# Interface mutations in a minibinder against a putative transcriptional regulator

The target was a putative transcriptional regulator from Actinomycetes. Its binding site combined a helical surface with neighboring strands and their connecting loop.

Target sequence: MRQLGALEAEVMGQLWSADRSHTVREVLDGLRISRDLAYTTVLSTMGNLLDKGYLTRVSEGRAHRYEPTLSRAEYAARLMREAMTHGGDEDLVLLRFVGELPEDQQTRLKDVLDTPVREPEPNKGHGPPDSGLSAE

Starting 93-residue minibinder: SGLTEDEQLDIWMEENPDLVAEVVEEYGMAALAKSKLSDEQKKGVIAAFEKNGMDFKGFDAALKAADGDEDPVEEFFLTIRKLLMKRFRAAQQ

Folding the sequences together gives this model.
Amino acid sequence: MRQLGALEAEVMGQLWSADRSHTVREVLDGLRISRDLAYTTVLSTMGNLLDKGYLTRVSEGRAHRYEPTLSRAEYAARLMREAMTHGGDEDLVLLRFVGELPEDQQTRLKDVLDTPVREPEPNKGHGPPDSGLSAE
Amino acid sequence: SGLTEDEQLDIWMEENPDLVAEVVEEYGMAALAKSKLSDEQKKGVIAAFEKNGMDFKGFDAALKAADGDEDPVEEFFLTIRKLLMKRFRAAQQ
Repeated sequence: MRQLGALEAEVMGQLWSADRSHTVREVLDGLRISRDLAYTTVLSTMGNLLDKGYLTRVSEGRAHRYEPTLSRAEYAARLMREAMTHGGDEDLVLLRFVGELPEDQQTRLKDVLDTPVREPEPNKGHGPPDSGLSAE
Repeated sequence: SGLTEDEQLDIWMEENPDLVAEVVEEYGMAALAKSKLSDEQKKGVIAAFEKNGMDFKGFDAALKAADGDEDPVEEFFLTIRKLLMKRFRAAQQ
């Protein structure tokens, strides 16, 4: 997974903070609180994020609306995994990361790892479950 | 993270108004005529270029005049921006 550029990260931040899909103008308006940006810059940036698979797009009337394909947490977790593979010794990187966590987070991590992997909620009407989170 | 290529393009367009004007004049007016923009939107785009110039500032003003949330507006200006990106990339060679 490729790391986002600065403006790309800001666009994703707007969309992750939103509780609904956004048009390019809605994203632009949010970004213009802190930056002076051209509309076509945001349009092109969101098009690049769409091409990279970070966004999906649907048409609503005459406008396109965008929403993330990954949650903020899912994106962060993928960055962490990528960083582990670039550190040379993945076991050492993991040990250093866990050791630097606050003690309460280390305790919660132990609890998650000791909990049996739970199946997704049982089907009540049909299709196979898509997924549950696995704790390993 | 550094500046994206789109942010670099914005800087380049401000520094190279004659090249921007060339793209807008050569391709933009023909594309505007063929676009699905309303006649009012087309007049607004032309007036914005006449008032602000055929450069980065004029391009941004023309987009605002066209109300950039609709598919035909987005497609028109994105087409022009893609041509400008090609010129920018060529200039970096």

The target's helical surface included Tyr39, Thr40, Leu43, Ser44 and Asn48, while the strand and loop region ran from Arg57 to Tyr66. All complexes were predicted, and effects on binding were inferred by scoring their interfaces, not measured. Each step was made on, and compared with, the current lead, initially the starting design. Throughout, mutated residues belong to the binder and their contact partners to the target.

## 1. Leu63Gln + Asp71Tyr

Leu63 rested against target Tyr39, while Asp71 hydrogen-bonded to His64 and the Arg62 backbone. The pair was predicted to be damaging. No reliable pose emerged, so lost nonpolar contact and crowding of the target loop remained only possible explanations.

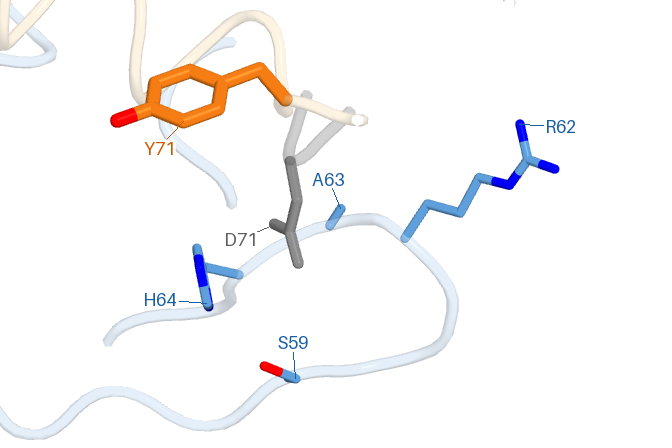
Asp71Tyr overlaid on the earlier pose near target Ser59 and Arg62 to His64, with the old side chain gray, the new orange and target residues blue. In every panel, a dashed line is a polar contact in that particular model; the text counts only contacts that most of the models share.

## 2. Asp60Met + Asp69Val + Glu74Val

Asp60 only grazed the target, Asp69 formed a salt bridge with Arg25, and Glu74 hydrogen-bonded to Tyr39. Predicted affinity decreased. The variant could not be placed confidently, perhaps because valine can supply neither polar interaction.

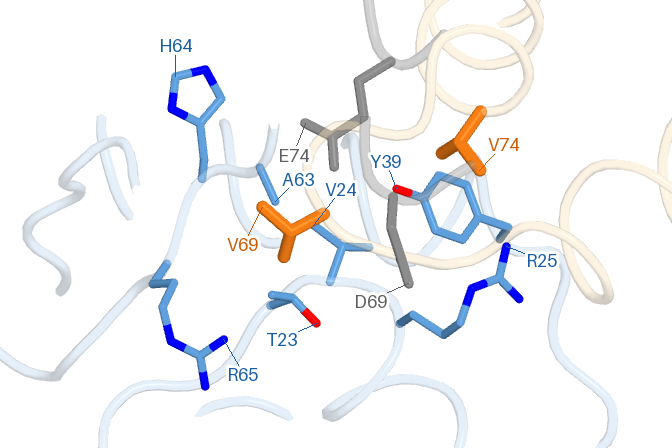
Asp69Val + Glu74Val overlaid on the earlier pose near target Arg25, Tyr39 and His64.

## 3. Asp6Leu + Asp60Trp + Arg81Asn

Asp6 hydrogen-bonded to target Ser44 and Asn48, and Arg81 to Thr40, while Asp60 was peripheral. The variant underperformed in silico. Its placement was uncertain, but leucine's side chain cannot form hydrogen bonds, and asparagine may have lacked arginine's reach.

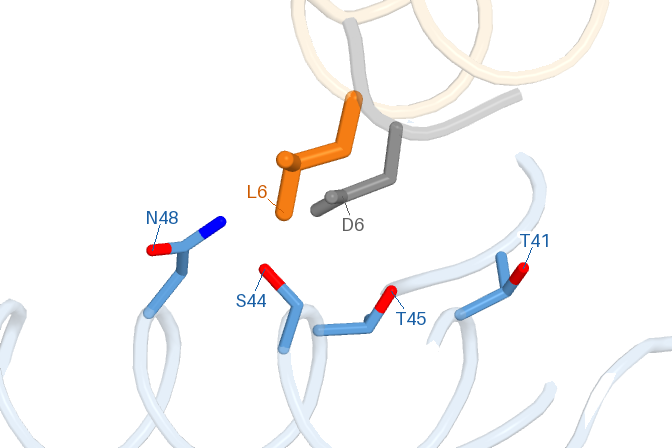
Asp6Leu overlaid on the earlier pose near target Ser44 and Asn48.

## 4. Asp60Phe + Asp69Gln + Asp71Tyr

Asp60 lay at the rim, Asp69 paired with target Arg25, and Asp71 engaged Arg62 and His64. Replacing them was computed to be unfavorable. No dependable complex resulted, possibly reflecting the removal of negative charge near target arginines.

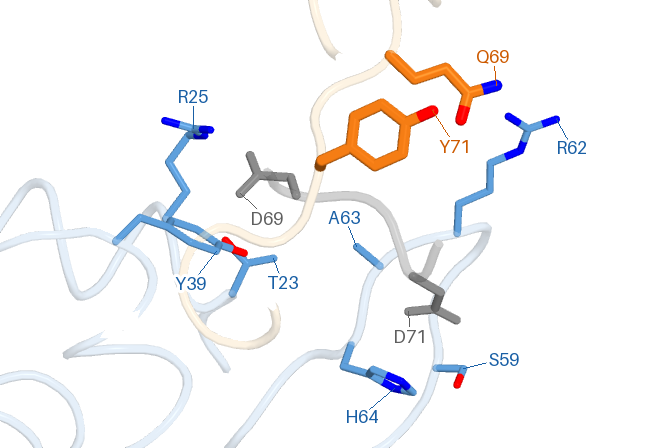
Asp69Gln + Asp71Tyr overlaid on the earlier pose near target Arg25, Arg62 and His64.

## 5. Asp71Glu + Glu74Ser + Phe77Trp

Along binder helix 5, Asp71 met target Arg62 and His64, Glu74 met Tyr39 and Leu43, and Phe77 touched Thr40. This variant was predicted to bind more weakly. With the pose unresolved, contacts could not explain the loss.

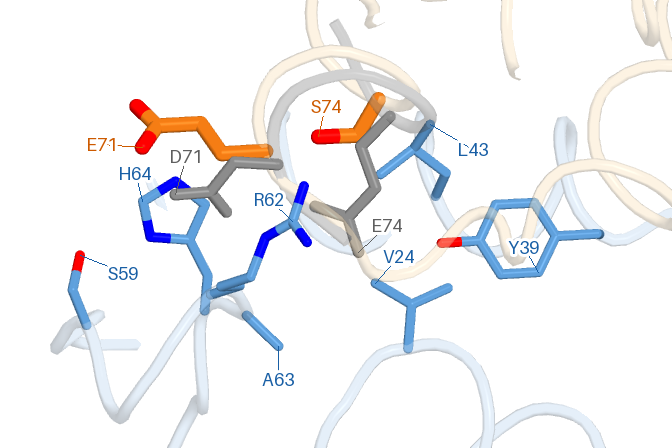
Asp71Glu + Glu74Ser near target Tyr39, Leu43, Arg62 and His64.

## 6. Glu70Arg + Leu78Gly

Glu70 formed a salt bridge with target Arg62, and Leu78 lay against Leu43 and Ser44. The mutations were predicted to be damaging. The model gave no trustworthy arrangement, although charge repulsion and a helix loosened by glycine were both plausible causes.

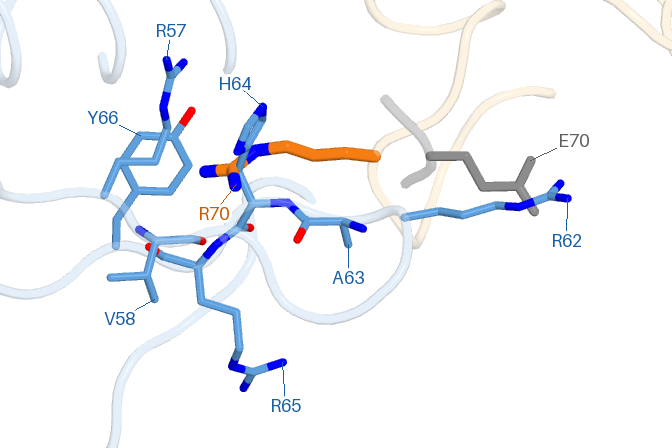
Glu70Arg overlaid on the earlier pose near target Arg57, Arg62 and His64.

## 7. Asp10Glu + Asp60Ala + Asp71Glu

Asp10 hydrogen-bonded to target Thr41, Asp60 made marginal contact, and Asp71 held Arg62 and His64. The combination underperformed in silico. Although both glutamates preserved charge, no confident complex formed, and the cause stayed unclear.

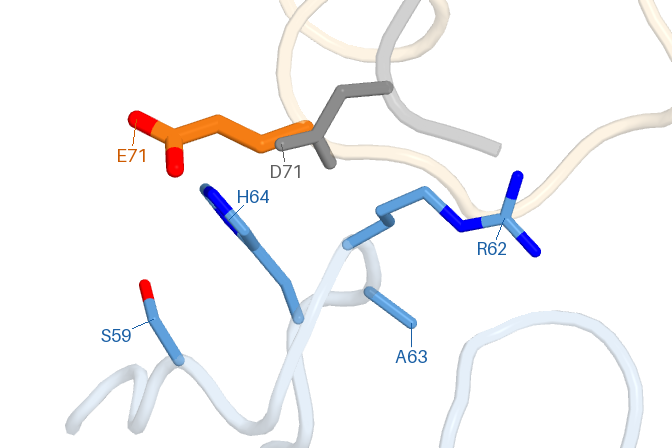
Asp71Glu near target Ser59 and Arg62 to His64.

## 8. Asp6Met + Phe56Trp + Glu74Arg

Asp6 hydrogen-bonded to target Ser44 and Asn48, Phe56 brushed Ala38, and Glu74 engaged Tyr39 and Leu43. Predicted affinity decreased. The binding geometry was uncertain, but lost hydrogen bonds or added positive charge beside an arginine-rich site may have contributed.

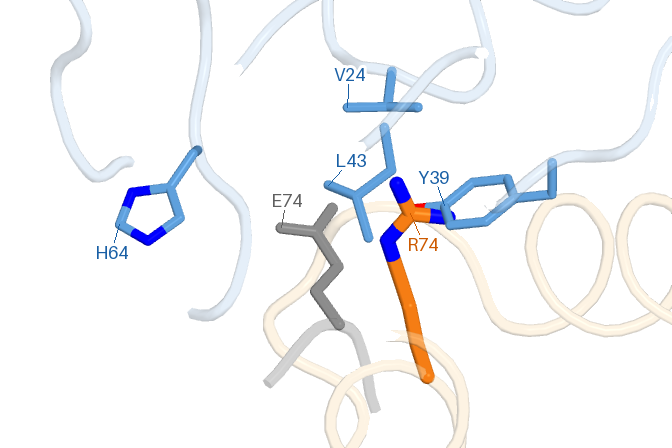
Glu74Arg overlaid on the earlier pose near target Val24, Tyr39, Leu43 and His64.

## 9. Phe59Trp + Arg81Val

Phe59 touched target Thr40, to which Arg81 hydrogen-bonded. The pair was computed to be unfavorable, and the starting design remained the current lead. No reliable pose was obtained; losing arginine's long polar side chain was one possible reason.

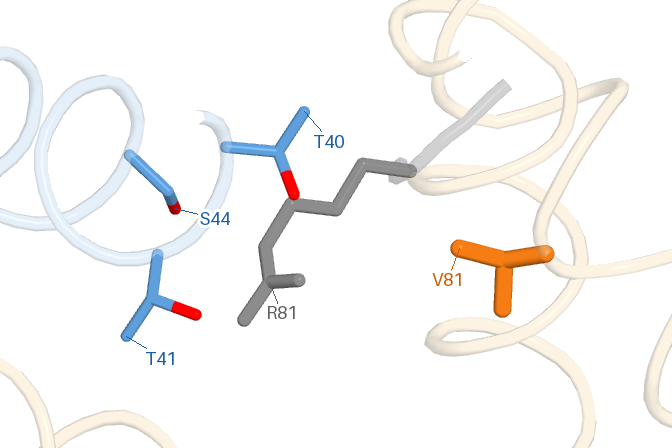
Arg81Val overlaid on the earlier pose near target Thr40, Thr41 and Ser44.

## 10. Phe56Asp + Asp71Glu

Phe56, in binder helix 4, scarcely reached target Ala38, while Asp71 hydrogen-bonded to Arg62 and His64. This variant was predicted to bind far more tightly and became the current lead.

Asp56 nestled against Ala38 and Tyr39, hydrogen-bonding to the Tyr39 and Thr40 backbones and the Thr40 side chain. These residues begin a target helix, where exposed amide groups probably suited a carboxylate. Glu71 kept the Arg62 and His64 bonds and also reached Ser59 and Ala63. The pose shifted: binder Phe59 gained contact with Tyr39 and Leu43, and binder Asp67 with Arg62, while the binder's N-terminal region lost some contacts. Neither mutation was tested alone, so the credit could not be divided.

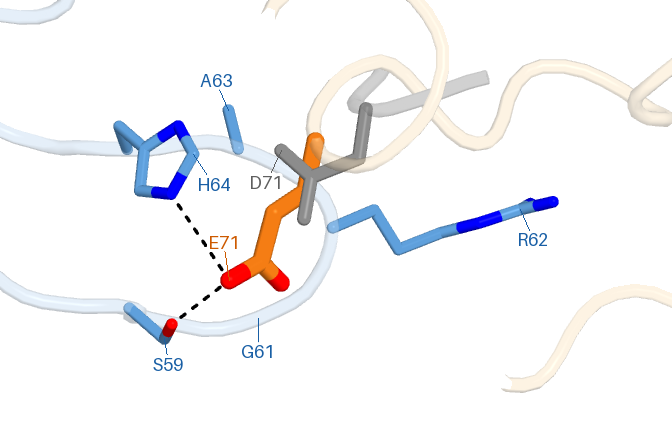
Asp71Glu near target Ser59 and Gly61 to His64.

## 11. Glu70Asp + Glu71Asn + Glu75Gln

Glu70 shared a backbone hydrogen bond with target Arg62, Glu71 bonded to Ser59 and His64, and Glu75 formed a salt bridge with Arg57. The mutations were predicted to be tolerated but were not retained. Asp70 preserved the backbone bond, Asn71 bonded to the backbone of Gly61, Ala63 and His64, and Gln75 hydrogen-bonded to Arg57, suggesting that alternative polar contacts compensated.

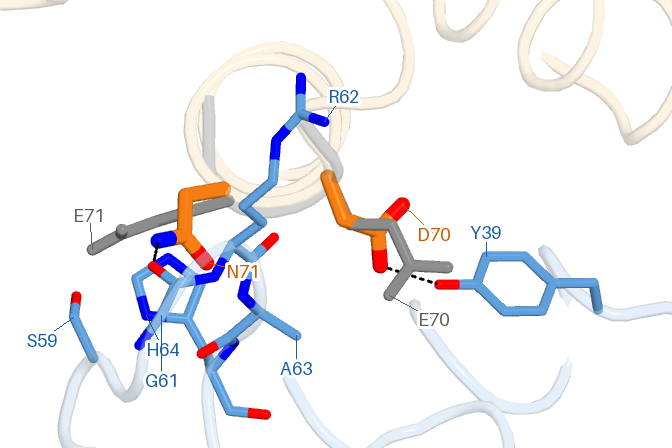
Glu70Asp + Glu71Asn near target Ser59 and Gly61 to His64.

## 12. Asp55Asn + Glu71Lys + Glu75Asp

Asp55 skimmed target Thr40, Glu71 engaged Ser59 and Arg62 to His64, and Glu75 paired with Arg57. The variant outperformed the current lead in silico and replaced it. Asn55 stayed marginal. Lys71 lay along the target loop and hydrogen-bonded to the Gly61 backbone, while Asp75 kept the salt bridge and added a bond to His64. A closer fit to this region may have accounted for the joint gain.

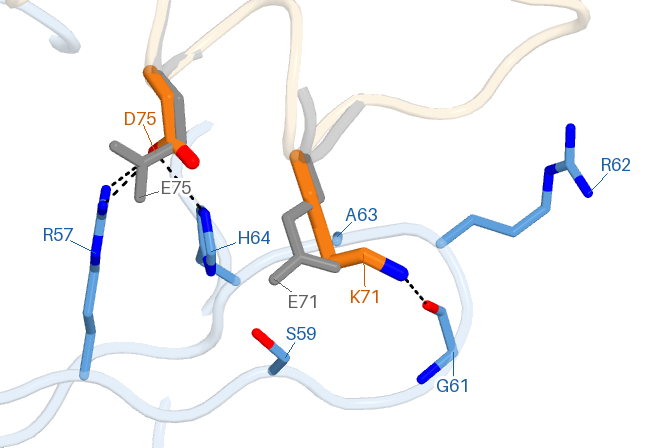
Glu71Lys + Glu75Asp near target Arg57, Ser59, Gly61 and His64.

## 13. Asp56Pro + Glu70Gln

Asp56 hydrogen-bonded to target Tyr39 and Thr40, and Glu70 contacted Arg62 and Ala63. Predicted affinity decreased. Pro56 made little contact and Gln70 kept only the backbone bond, although binder Glu74 gained a bond to Tyr39. Proline's inability to replace the aspartate's hydrogen bonds was the likelier cause.

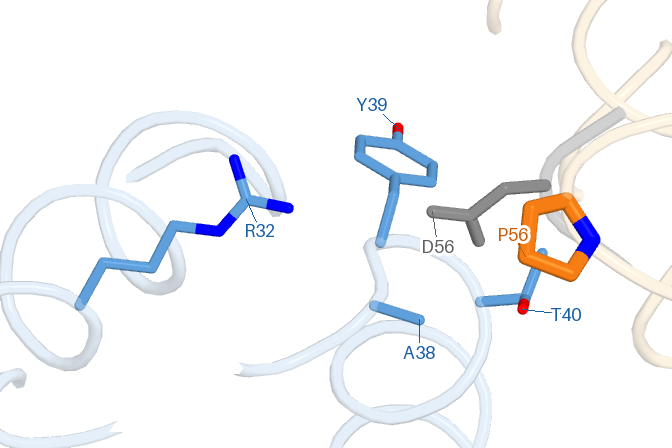
Asp56Pro near target Ala38, Tyr39 and Thr40.

## 14. Asp6Thr + Asp10Glu + Lys82Gly

Asp6 hydrogen-bonded to target Asn48, Asp10 had no stable partner, and Lys82 paired with Asp51. Predicted affinity was essentially unchanged, and the current lead stood. Thr6 retained Asn48, Glu10 bonded to Thr41, and binder Arg81 bonded to Ser44 and Asn48, perhaps offsetting the lost salt bridge.

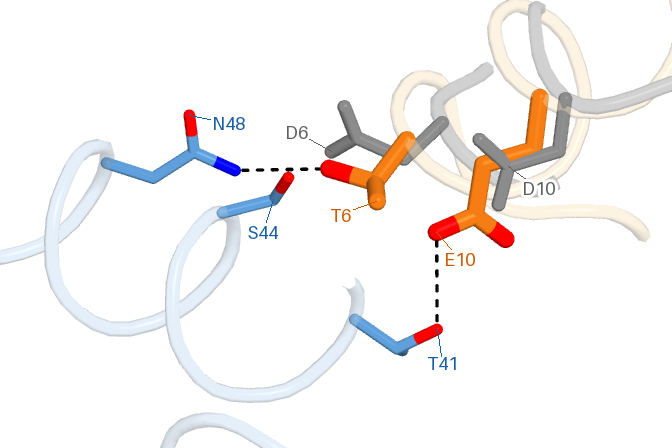
Asp6Thr + Asp10Glu near target Thr41, Ser44 and Asn48.

## 15. Asp6Ile + Asn55Leu + Phe59Trp

Asp6 bonded to target Asn48, Asn55 grazed Thr40, and Phe59 covered Tyr39, Thr40 and Leu43. The set was computed to be about neutral and was not adopted. Trp59 covered the same patch, Leu55 remained peripheral, and Ile6 lay against Ser44 and Thr45, apparently an even trade for the hydrogen bond.

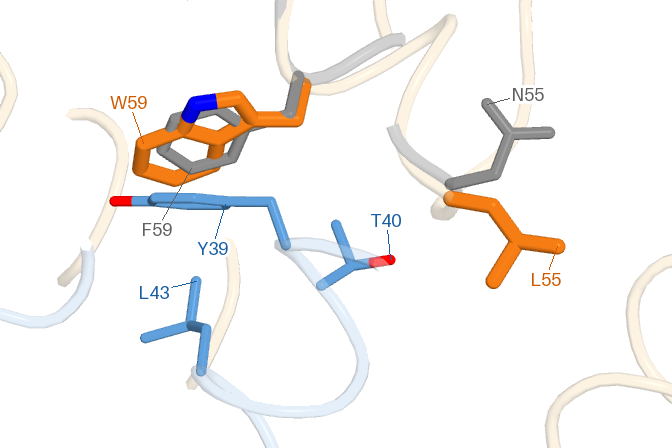
Asn55Leu + Phe59Trp near target Tyr39, Thr40 and Leu43.

## 16. Asp56Asn + Asp69Thr + Phe77Tyr

Asp56 bonded to target Tyr39 and Thr40, Asp69 hardly reached Arg62, and Phe77 rested on Thr40 and Leu43. The variant was predicted to bind more weakly. Thr69 and Tyr77 reproduced the earlier contacts. Asn56 kept the backbone bonds but lost the charge and the bond to the Thr40 side chain, a plausible source of the decline.

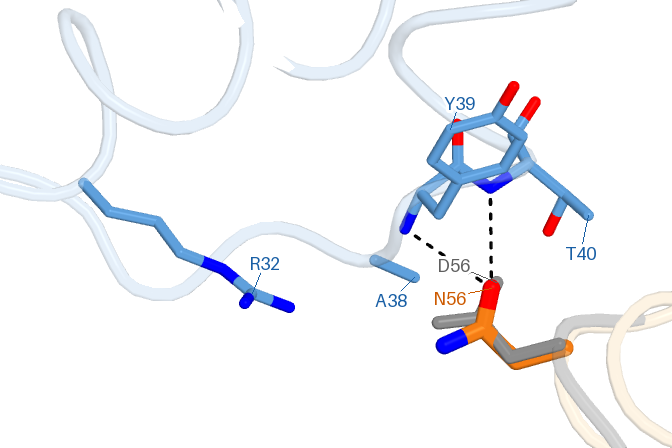
Asp56Asn near target Arg32, Ala38, Tyr39 and Thr40.

## 17. Lys57Ala + Lys71Glu + Phe77Tyr

Lys57 had no lasting contact, Lys71 lined the target loop, and Phe77 touched Thr40 and Leu43. The variant roughly matched the current lead in silico without replacing it. Glu71 bonded to Ser59 and the Arg62 backbone, suggesting that fit mattered more than charge there. Tyr77 again preserved the packing, making it a less likely cause of the loss in step 16.

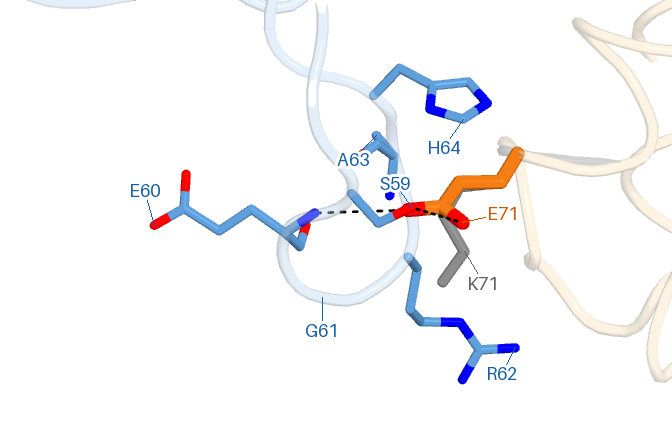
Lys71Glu near target Ser59 to His64.

## 18. Asp56Ser + Asp69Tyr + Asp75His

Asp56 engaged target Ala38 to Thr40, Asp69 brushed Arg62, and Asp75 linked Arg57 and His64. The combination was predicted to be severely damaging. Ser56 bonded only to Thr40, and His75 had no stable partner. Weakening both polar anchors probably outweighed the new packing of Tyr69 against Arg62.

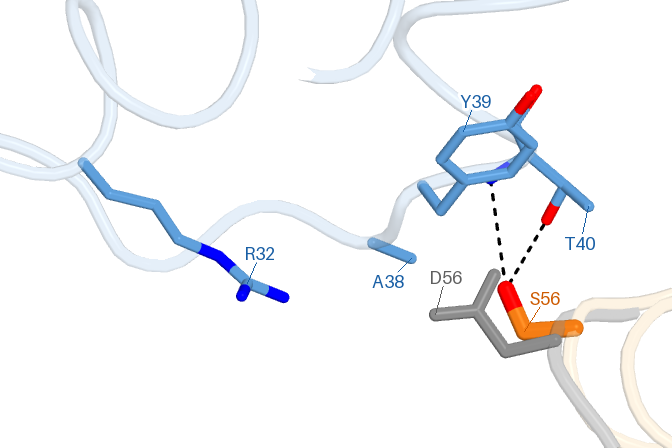
Asp56Ser near target Arg32, Ala38, Tyr39 and Thr40.

## 19. Glu74Tyr + Asp75Tyr + Phe77Thr

Glu74 touched target Leu43 and His64 and bonded to Tyr66, Asp75 paired with Arg57, and Phe77 covered Thr40 and Leu43. Predicted affinity decreased sharply. No credible pose emerged; the tyrosines may have crowded the target strands while threonine left the helical patch uncovered.

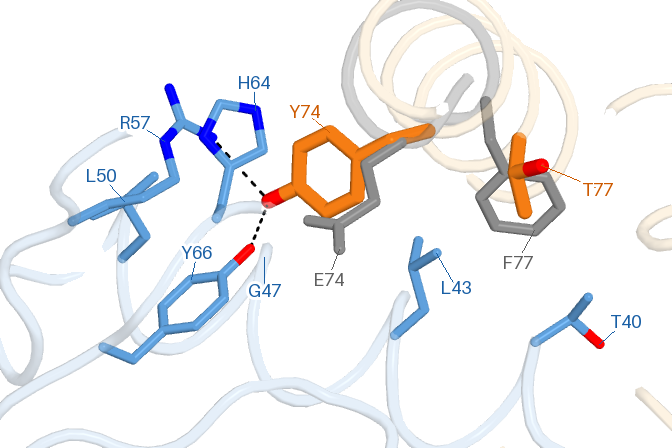
Glu74Tyr + Phe77Thr near target Thr40, Leu43, His64 and Tyr66.

## Final design and target preferences

The best design in silico came from step 12. It carried Asp55Asn + Phe56Asp + Asp71Lys + Glu75Asp relative to the start and was predicted to bind far more tightly, with a confidently modelled interface.

Final sequence: SGLTEDEQLDIWMEENPDLVAEVVEEYGMAALAKSKLSDEQKKGVIAAFEKNGMNDKGFDAALKAADGDEKPVEDFFLTIRKLLMKRFRAAQQ

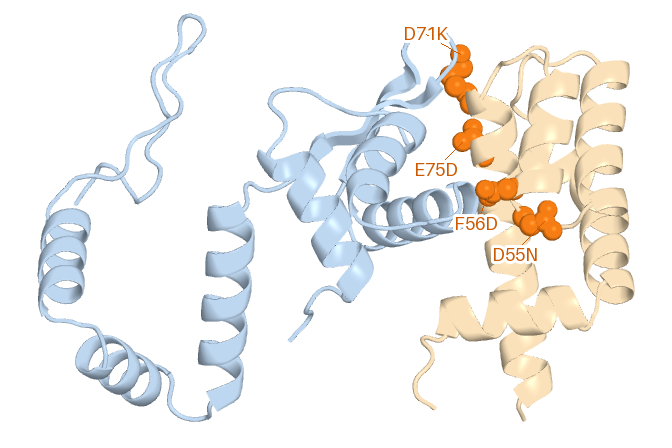
The final complex, with the target pale blue, the binder pale orange and side chains differing from the start as orange spheres.

The predictions favored polar anchors on either side of a nonpolar patch. Aspartate at binder position 56 suited the start of the target helix at Tyr39 and Thr40. Position 75 favored a side chain able to bond to target Arg57, with aspartate also reaching His64. Position 71 accepted lysine, glutamate or asparagine along the target loop, beside backbone bonds from binder positions 67 and 70 to Arg62.

Between these anchors, the models favored aromatic residues at binder positions 59 and 77 and leucine at 78 around target Leu43, with binder Glu74 bonding to Tyr66. Binder positions 6, 10, 55, 57 and 82 appeared permissive in the final design. The predictions argued against proline, asparagine or serine at 56, aromatic residues at 71, 74 or 75, and small residues at 77 or 78. Because every step combined mutations, these single-position preferences remained inferences.